# Tuning a nanobody against a Patescibacteria peptidase A2 domain

A tryptophan, with its broad ring and its ability to donate a hydrogen bond, was the most distinctive residue of this binding site. It lay on a strand of the target, a peptidase A2 domain-containing protein from the Patescibacteria group, shown here as what may be a single domain. None of these binders was made or assayed, and every structure and binding effect is a prediction.

Target sequence: MKFPYLKQPNLLNPQQPWISRPIIPIRISHKNNSLNISALIDSGADFCLFHSEIGRRLDIEIEKGKTLKFFGIEGSPINAHLHLVKIQVIDIDHSVTIPIAFTESPGVVAILGQLGFFDNFRIKFEKDRNIIEVTPVKRK

Starting nanobody: EVQLVESGGGVVQPGGSLRLSCVASRILSRLSARAWYRQTPGNQRDWLATITNGGATGYADSVKGRFTVSRDNAKNTVYLQMNSLRPEDTALYYCRDTLFLYWGQGTLVTVSS

Predicted starting complex, target first:
Amino acid sequence: MKFPYLKQPNLLNPQQPWISRPIIPIRISHKNNSLNISALIDSGADFCLFHSEIGRRLDIEIEKGKTLKFFGIEGSPINAHLHLVKIQVIDIDHSVTIPIAFTESPGVVAILGQLGFFDNFRIKFEKDRNIIEVTPVKRK
Amino acid sequence: EVQLVESGGGVVQPGGSLRLSCVASRILSRLSARAWYRQTPGNQRDWLATITNGGATGYADSVKGRFTVSRDNAKNTVYLQMNSLRPEDTALYYCRDTLFLYWGQGTLVTVSS
């Protein structure tokens, strides 16, 4: 399935007010709750990392997940709680349950990282053509 | 359930101005940005401008300097001020939440002499 890159505000540099990022539409589900959200595909992230507000909208009891602590690119500690969440890339008839770390860190919105997401999907980045190709793979 | 409602579209002469509004039916996340798009018949929706909850803005080259996006968070409202309008700005204008993937129904802008 092919998706365009999306324009996103550049929060770190107002003089370059937007950048194109590999952001895709996903459906996320937990028990009987689901949401459609935009998520960044980030091959440099070890984990799928979402802001806890997204988890709370799924009625996830964030604090009951296994605690993780790791460091962002600046060396600042990031505390997170791990939960299993079902995801579906919109327009792909394929759902997977993956671990998602939820954090209160203000710099995090929704990031799809190596563990879980790249384990289950082949990604082709063609930024010059404005195309991200997402293909489910059989891993388990 | 969140609804986004665009308003302020209409007919205007070239060189004129319009102000569009996008109202959310309830408070959206501070994580969200709000974006404006436009669509002409037979084409995909073109991104125009985005504003973050904190007020940082970005514009497409085709509208930079002519269009200004602003927000009033107390009213859950985002505005698009469109100046120096041209016939090629004639389109259906949409508002979108960039995190939760909500669209409005659109408001029509017609620029003709």

Residues are numbered sequentially along each chain, without an antibody numbering scheme. At the start, the nanobody's CDR1 met the target's His51 and Glu53, while CDR2 and the framework met the stretch from Lys7 to Trp18. CDR3 ran alongside the target strand from Leu35 to Ser38. Each mutant was built on the best design so far, called the template, and compared with it.

## 1. Positions 58 and 101

With leucine in place of Gly58 and aspartate in place of Leu101, the nanobody was less likely to bind, by the model. Gly58 had only grazed the target's Pro17 and Trp18, while Leu101 had rested against its Pro25, Asn36, Ile37 and Ser38. The mutant could not be placed reliably. A charge may have suited that partly nonpolar patch poorly, though either mutation could have been responsible.

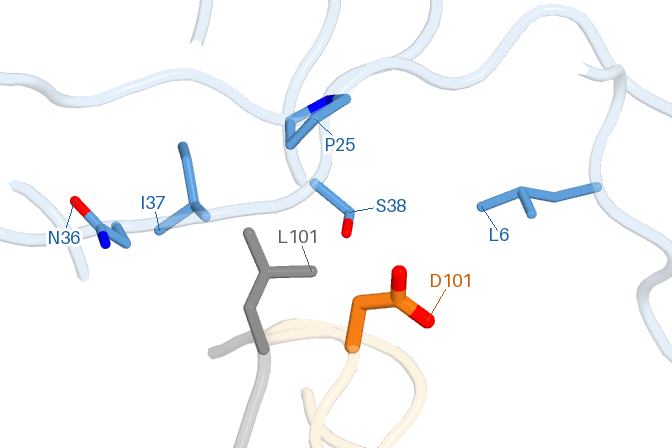
Aspartate in place of Leu101 near the target's Pro25, Ile37 and Ser38, with the old side chain gray, the new one orange and target residues blue. Throughout, dashed lines are the polar contacts of just the one model drawn; the text follows the consensus of the predictions, so the two can differ.

## 2. Positions 29 and 101

Glutamine in place of Ser29, together with asparagine in place of Leu101, was predicted to weaken binding. Ser29 had hydrogen-bonded to the target's Glu53, and the mutant's position on the target was uncertain. Glutamine may have been too long for that bond, or asparagine too polar to substitute for leucine.

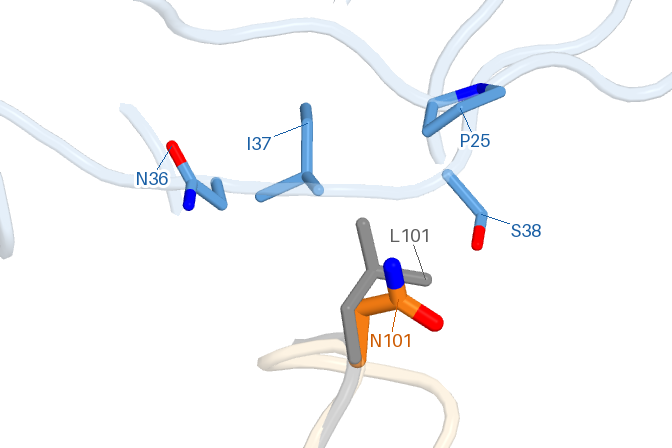
Asparagine in place of Leu101, overlaid on the template's pose, near the target's Pro25, Asn36, Ile37 and Ser38.

## 3. Position 58

The predicted effect of asparagine in place of Gly58 was negative. No dependable pose emerged, and glycine's faint contact with the target's Pro17 and Trp18 hardly explained the loss. Glycine permits unusual backbone shapes and tight spacing, either of which CDR2 may have needed.

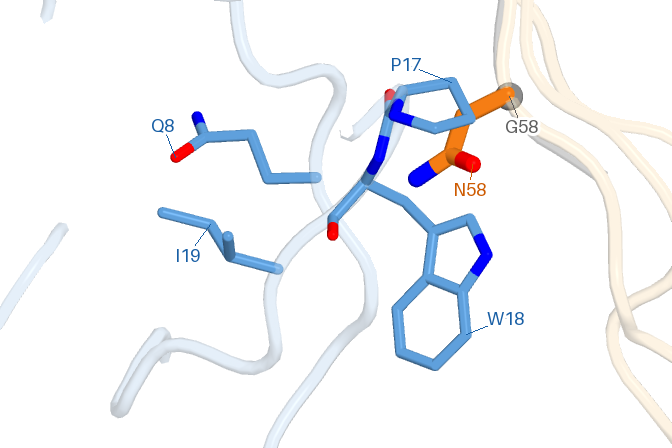
Asparagine in place of Gly58, overlaid on the template's pose, near the target's Pro17 and Trp18.

## 4. Position 31

Methionine in place of Leu31 gave a nanobody predicted to bind more weakly. Leucine had leaned on the target's His51 and Glu53, whereas the mutant found no convincing placement. Both side chains are hydrophobic, so leucine's compact, branched shape may have mattered.

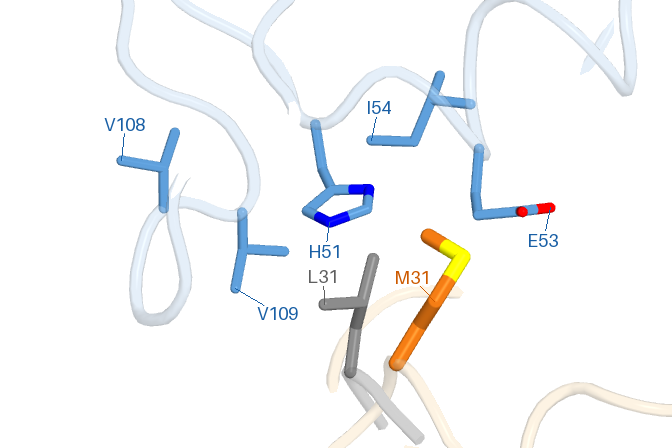
Methionine in place of Leu31 near the target's His51, Glu53 and Val109.

## 5. Positions 29 and 57

A mutant with isoleucine in place of Ser29 and phenylalanine in place of Thr57 was less likely to bind, by the model. Isoleucine had no hydroxyl to offer the target's Glu53, and phenylalanine added bulk where threonine had just brushed the target's Pro17. With the pose unresolved, neither explanation could be confirmed.

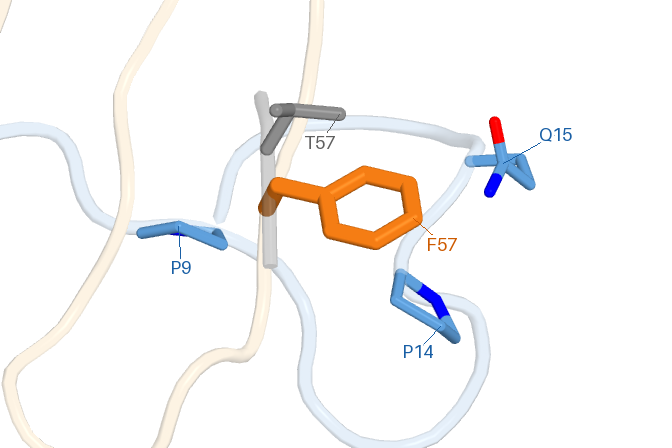
Phenylalanine in place of Thr57 near the target's Pro9, Pro14 and Gln15.

## 6. Positions 59 and 100

Valine in place of Tyr59 and tyrosine in place of Phe100 had a positive predicted effect. Phe100 had lain against the target's Leu35, Ile37 and Arg57. Tyrosine kept the contacts with Ile37 and Arg57, traded Leu35 for Ile54, and hydrogen-bonded to Glu53 and Arg57. A ring tipped with a hydroxyl seemed well suited to this meeting of nonpolar and charged residues.

The binder's Leu101 also gained a backbone-to-backbone hydrogen bond with the target's Asn36. Val59 gave up its predecessor's backbone bond to the target's Trp18 and only skimmed Pro17. The mutations were not tested separately, and both entered the template.

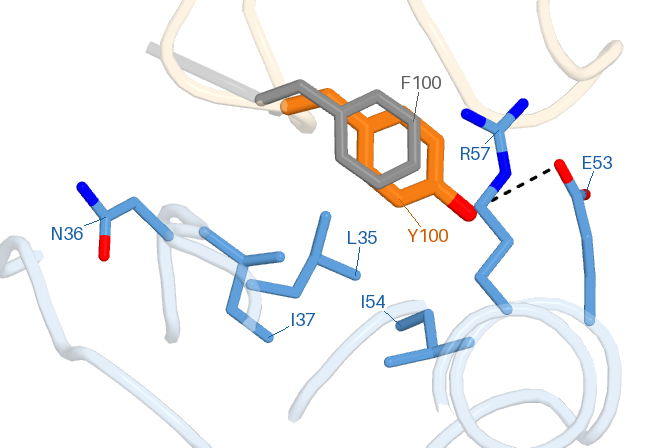
Tyrosine in place of Phe100 among the target's Ile37, Glu53, Ile54 and Arg57.

## 7. Positions 29 and 31

With arginine in place of Ser29 and alanine in place of Leu31, predicted binding was far weaker. Ser29 had bonded to the target's Glu53 and Leu31 had touched its His51, but the mutant lacked a trustworthy pose. Arginine's charge might have complemented the glutamate, yet its length, or the surface lost with leucine, may have counted for more.

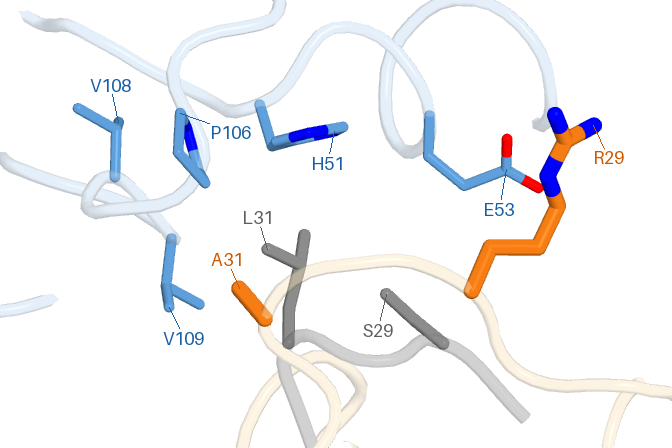
Arginine in place of Ser29 and alanine in place of Leu31 near the target's His51 and Glu53.

## 8. Position 99

Proline in place of Leu99 made the nanobody much less likely to bind, by the model. Leu99 had shared a backbone-to-backbone hydrogen bond with the target's Ser38 and contacted its Ile54 and Val109. The mutant could not be positioned with confidence. Proline lacks an amide hydrogen, restricts the backbone and has less reach, so it plausibly disturbed both strand pairing and hydrophobic contact.

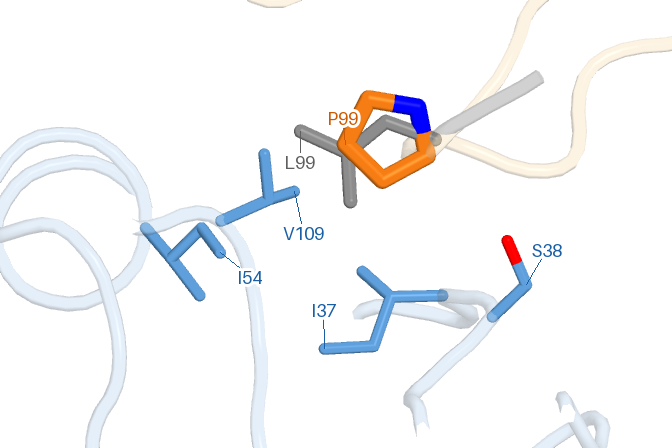
Proline in place of Leu99 near the target's Ser38, Ile54 and Val109.

## 9. Positions 29 and 100

The predicted effect was strongly negative for alanine in place of Ser29 with asparagine in place of Tyr100. Both original residues had hydrogen-bonded to the target's Glu53, and the tyrosine had also engaged its Ile37, Ile54 and Arg57. No reliable pose remained. Alanine lacked a hydroxyl and asparagine lacked a ring, and either loss may have hurt.

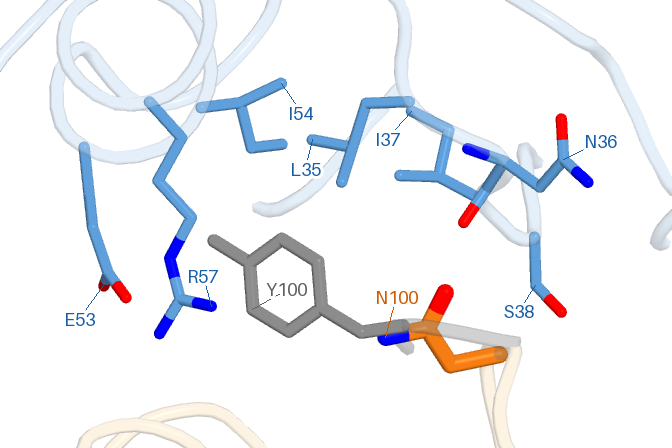
Asparagine in place of Tyr100, overlaid on the template's pose, near the target's Ile37, Glu53, Ile54 and Arg57.

## 10. Positions 33 and 56

Given tryptophan in place of Ala33 and tyrosine in place of Ala56, the nanobody was predicted to bind much more tightly. Ala33 had made no lasting contact, whereas tryptophan reached the target's Gln8 and Pro9. Tyr56 met the target's Leu11, as alanine had. Aromatic rings sit well against proline and leucine, so the pair probably covered this surface more fully.

The binder's Thr52 also picked up contact with the target's Pro9, while Leu99 lost the target's Ile54 and Leu101 lost its backbone bond to Asn36. Both mutations were carried forward, their separate contributions unknown.

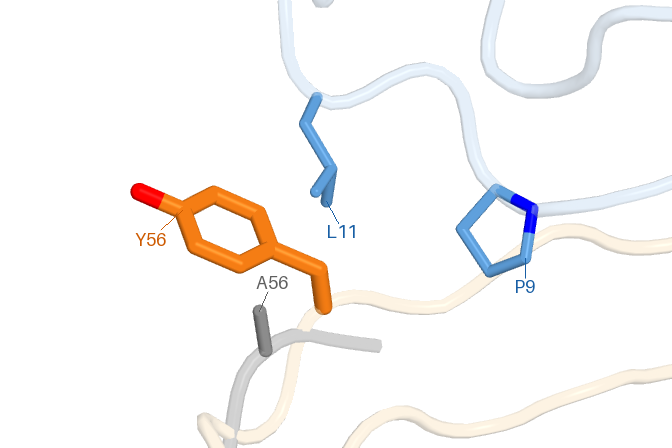
Tyrosine in place of Ala56 beside the target's Pro9 and Leu11.

## 11. Position 98

Aspartate in place of Thr98 was predicted to tighten binding. Both residues made the same backbone hydrogen bond to the target's Ser38, so the contacts did not explain the gain. Asp98 joined the template.

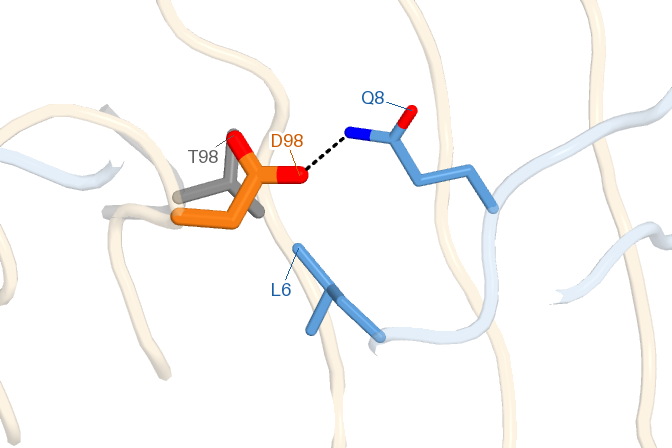
Aspartate in place of Thr98 near the target's Leu6 and Gln8.

## 12. Positions 57 and 99

Alanine in place of both Thr57 and Leu99 left the nanobody far less likely to bind, by the model. Thr57 had been at the fringe of the target's Pro9 and Pro17, while Leu99 had paired with its Ser38 and touched Val109. The mutant's placement was unclear. Alanine can still form backbone bonds, so the missing leucine side chain was a plausible cause, although the Thr57 mutation could have contributed.

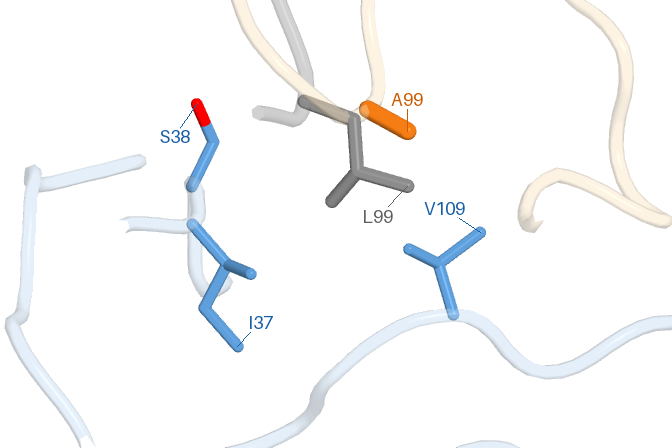
Alanine in place of Leu99 near the target's Ile37, Ser38 and Val109.

## 13. Positions 31 and 98

Phenylalanine in place of Leu31, combined with valine in place of Asp98, had a large negative predicted effect. Phe31 kept the target's His51 and Glu53 and added Val109, and Val98 kept the backbone bond to Ser38. The binder's Arg96 also gained a hydrogen bond to that serine. However, the binder's Arg26 came close to the target's Arg57. Repulsion between them, or the loss of aspartate, may have outweighed the extra contacts.

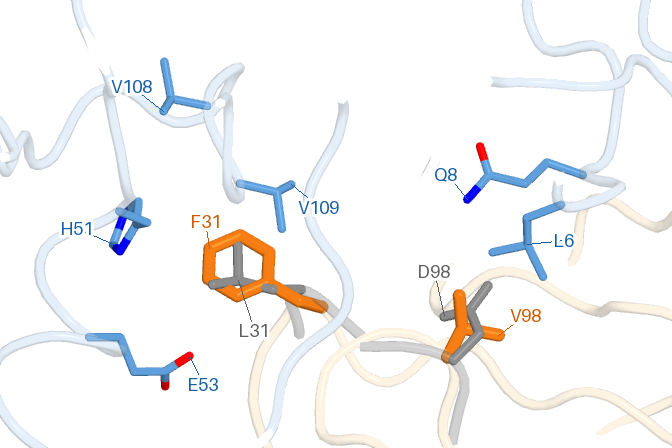
Phenylalanine in place of Leu31 and valine in place of Asp98, with the target's Gln8, His51, Glu53 and Val109.

## 14. Position 29

With proline in place of Ser29, the nanobody was predicted to bind much more weakly. Serine's hydrogen bond to the target's Glu53 gave way to glancing contact with Glu53 and Arg57, and the binder's Tyr100 lost its own bond to Glu53. This single mutation suggested that Ser29 helped organize the polar contacts around the glutamate, though proline's rigidity may also have mattered.

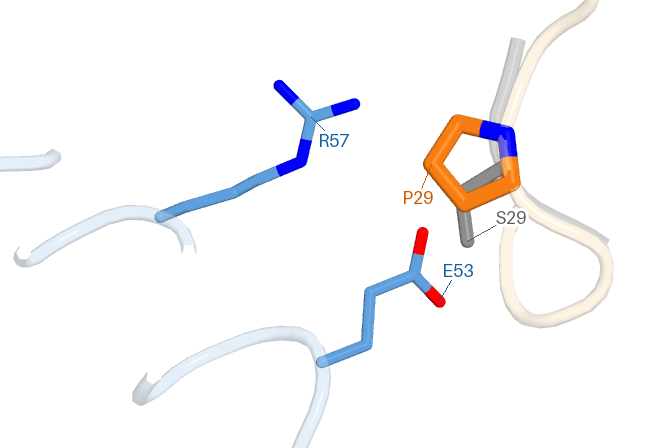
Proline in place of Ser29 near the target's Glu53 and Arg57.

## 15. Positions 100 and 101

Predicted binding fell sharply with glutamate in place of Tyr100 and aspartate in place of Leu101. Glu100 lost tyrosine's bonds to the target's Glu53 and Arg57 and only grazed Leu35 and Asn36. Asp101 kept just a faint touch on the target's Ser38. These acids were probably poor substitutes for the side chains that had covered the target's Ile37.

The whole nanobody shifted. Its Ser29, Trp47 and Thr52 lost contacts with the target's Glu53, Lys7 and Pro9, respectively. Its Leu28 settled against the target's Leu35 and Glu53, and its Arg26 approached the like-charged Arg57.

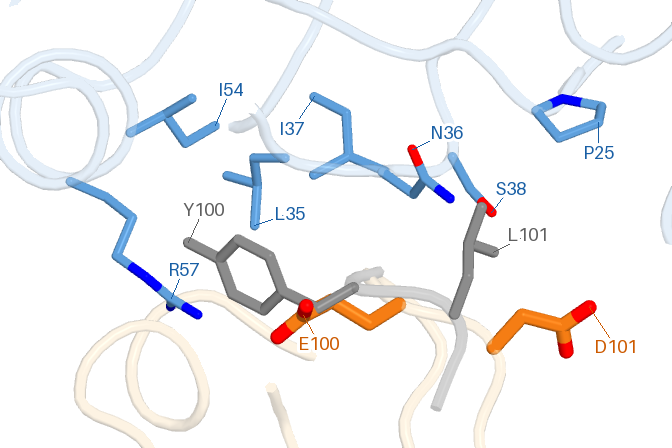
Glutamate in place of Tyr100 and aspartate in place of Leu101 near the target's Leu35, Asn36, Ile37 and Ser38.

## 16. Positions 33 and 58

The mutant with phenylalanine in place of Trp33 and serine in place of Gly58 was less likely to bind, by the model. Phe33 still met the target's Gln8 and Pro9, and Ser58 pressed against its Pro9 and Trp18, making firmer contact than glycine had. The contacts alone did not account for the decline. The smaller ring or the loss of glycine's flexibility may have been the cause.

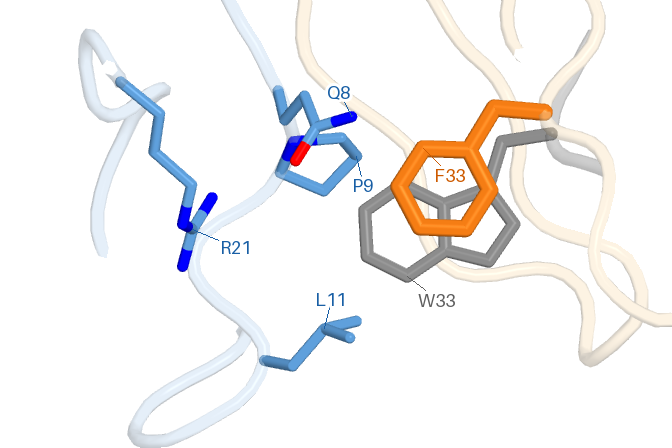
Phenylalanine in place of Trp33 near the target's Gln8 and Pro9.

## 17. Positions 98 and 101

For glutamate in place of Asp98 with phenylalanine in place of Leu101, the predicted effect was strongly negative. Glu98 retained the backbone bond to the target's Ser38, and Phe101 touched the same target residues as leucine. The binder's Tyr102 even gained a hydrogen bond to the target's Arg57. Nothing in the contacts explained the loss, though the larger side chains may have fitted less comfortably.

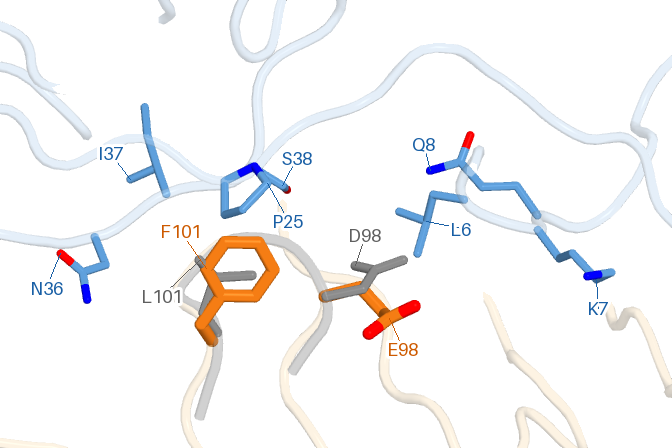
Glutamate in place of Asp98 and phenylalanine in place of Leu101, with the target's Pro25, Asn36, Ile37 and Ser38.

## 18. Positions 100 and 101

Phenylalanine in place of Tyr100 and aspartate in place of Leu101 were together predicted to weaken binding. Phe100 stayed against the target's Leu35, Ile37 and Arg57, but lost Ile54 and the hydrogen bonds to Glu53 and Arg57. Asp101 made no persistent contact. The decline was milder than in mutant 15, which differed only by having glutamate at position 100, suggesting that the ring itself was valuable.

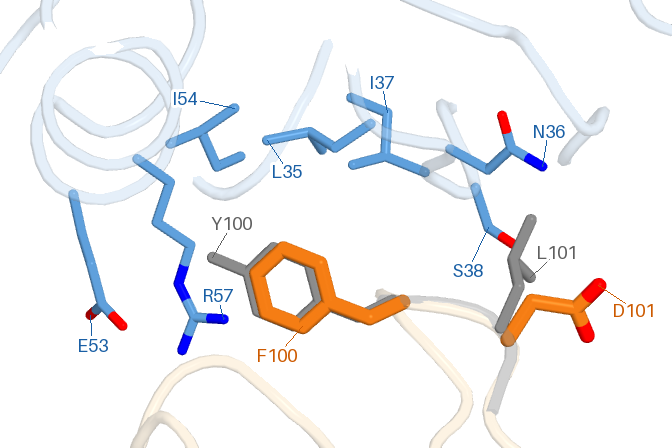
Phenylalanine in place of Tyr100 and aspartate in place of Leu101 near the target's Leu35, Ile37, Glu53 and Arg57.

## The final design

The best design was mutant 11, which carried Trp33, Tyr56, Val59, Asp98 and Tyr100. It was predicted to bind far more tightly than the starting nanobody, with moderate confidence in the modelled interface.

Final nanobody: EVQLVESGGGVVQPGGSLRLSCVASRILSRLSWRAWYRQTPGNQRDWLATITNGGYTGVADSVKGRFTVSRDNAKNTVYLQMNSLRPEDTALYYCRDDLYLYWGQGTLVTVSS

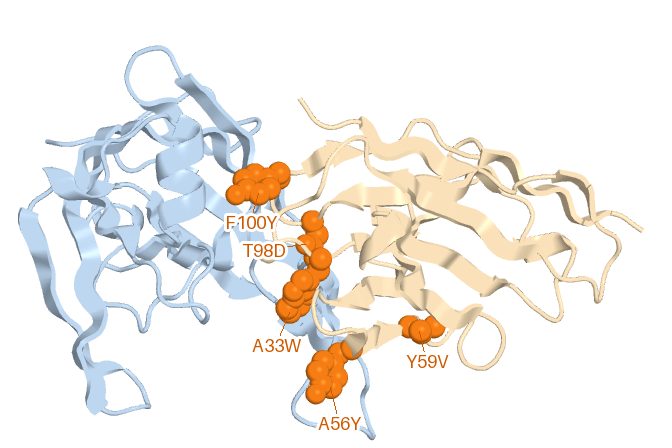
The final complex, with the target pale blue, the binder pale orange and the side chains that differ from the start as orange spheres.

## What this target wanted from a binder

The predictions favored a CDR3 that paired its backbone with the target's Ser38 through binder positions 98 and 99. Aspartate was preferred at 98, for reasons the contacts left open. Leucines at 99 and 101 covered the target's Val109 and its Pro25 and Ile37, respectively. Between them, the binder's Tyr100 offered a ring to nonpolar residues and hydrogen bonds to the target's Glu53 and Arg57.

In CDR1, the predictions favored a small hydrogen-bonding serine at 29 for the target's Glu53 and leucine at 31 for its His51. Large aromatics at binder positions 33 and 56, favored as a pair, covered the target's Gln8, Pro9 and Leu11, and glycine was best retained at 58. The framework's Trp47 and Asp61 met the target's Trp18 through close contact and a hydrogen bond, respectively.

The clearest things to avoid, by the model, were proline at binder positions 29 or 99, methionine at 31 and asparagine at 58. Paired mutations also argued against polar or bulkier replacements for Leu101, losing the ring at 100, and bringing the binder's Arg26 near the target's Arg57. Additional contacts alone did not ensure tighter predicted binding.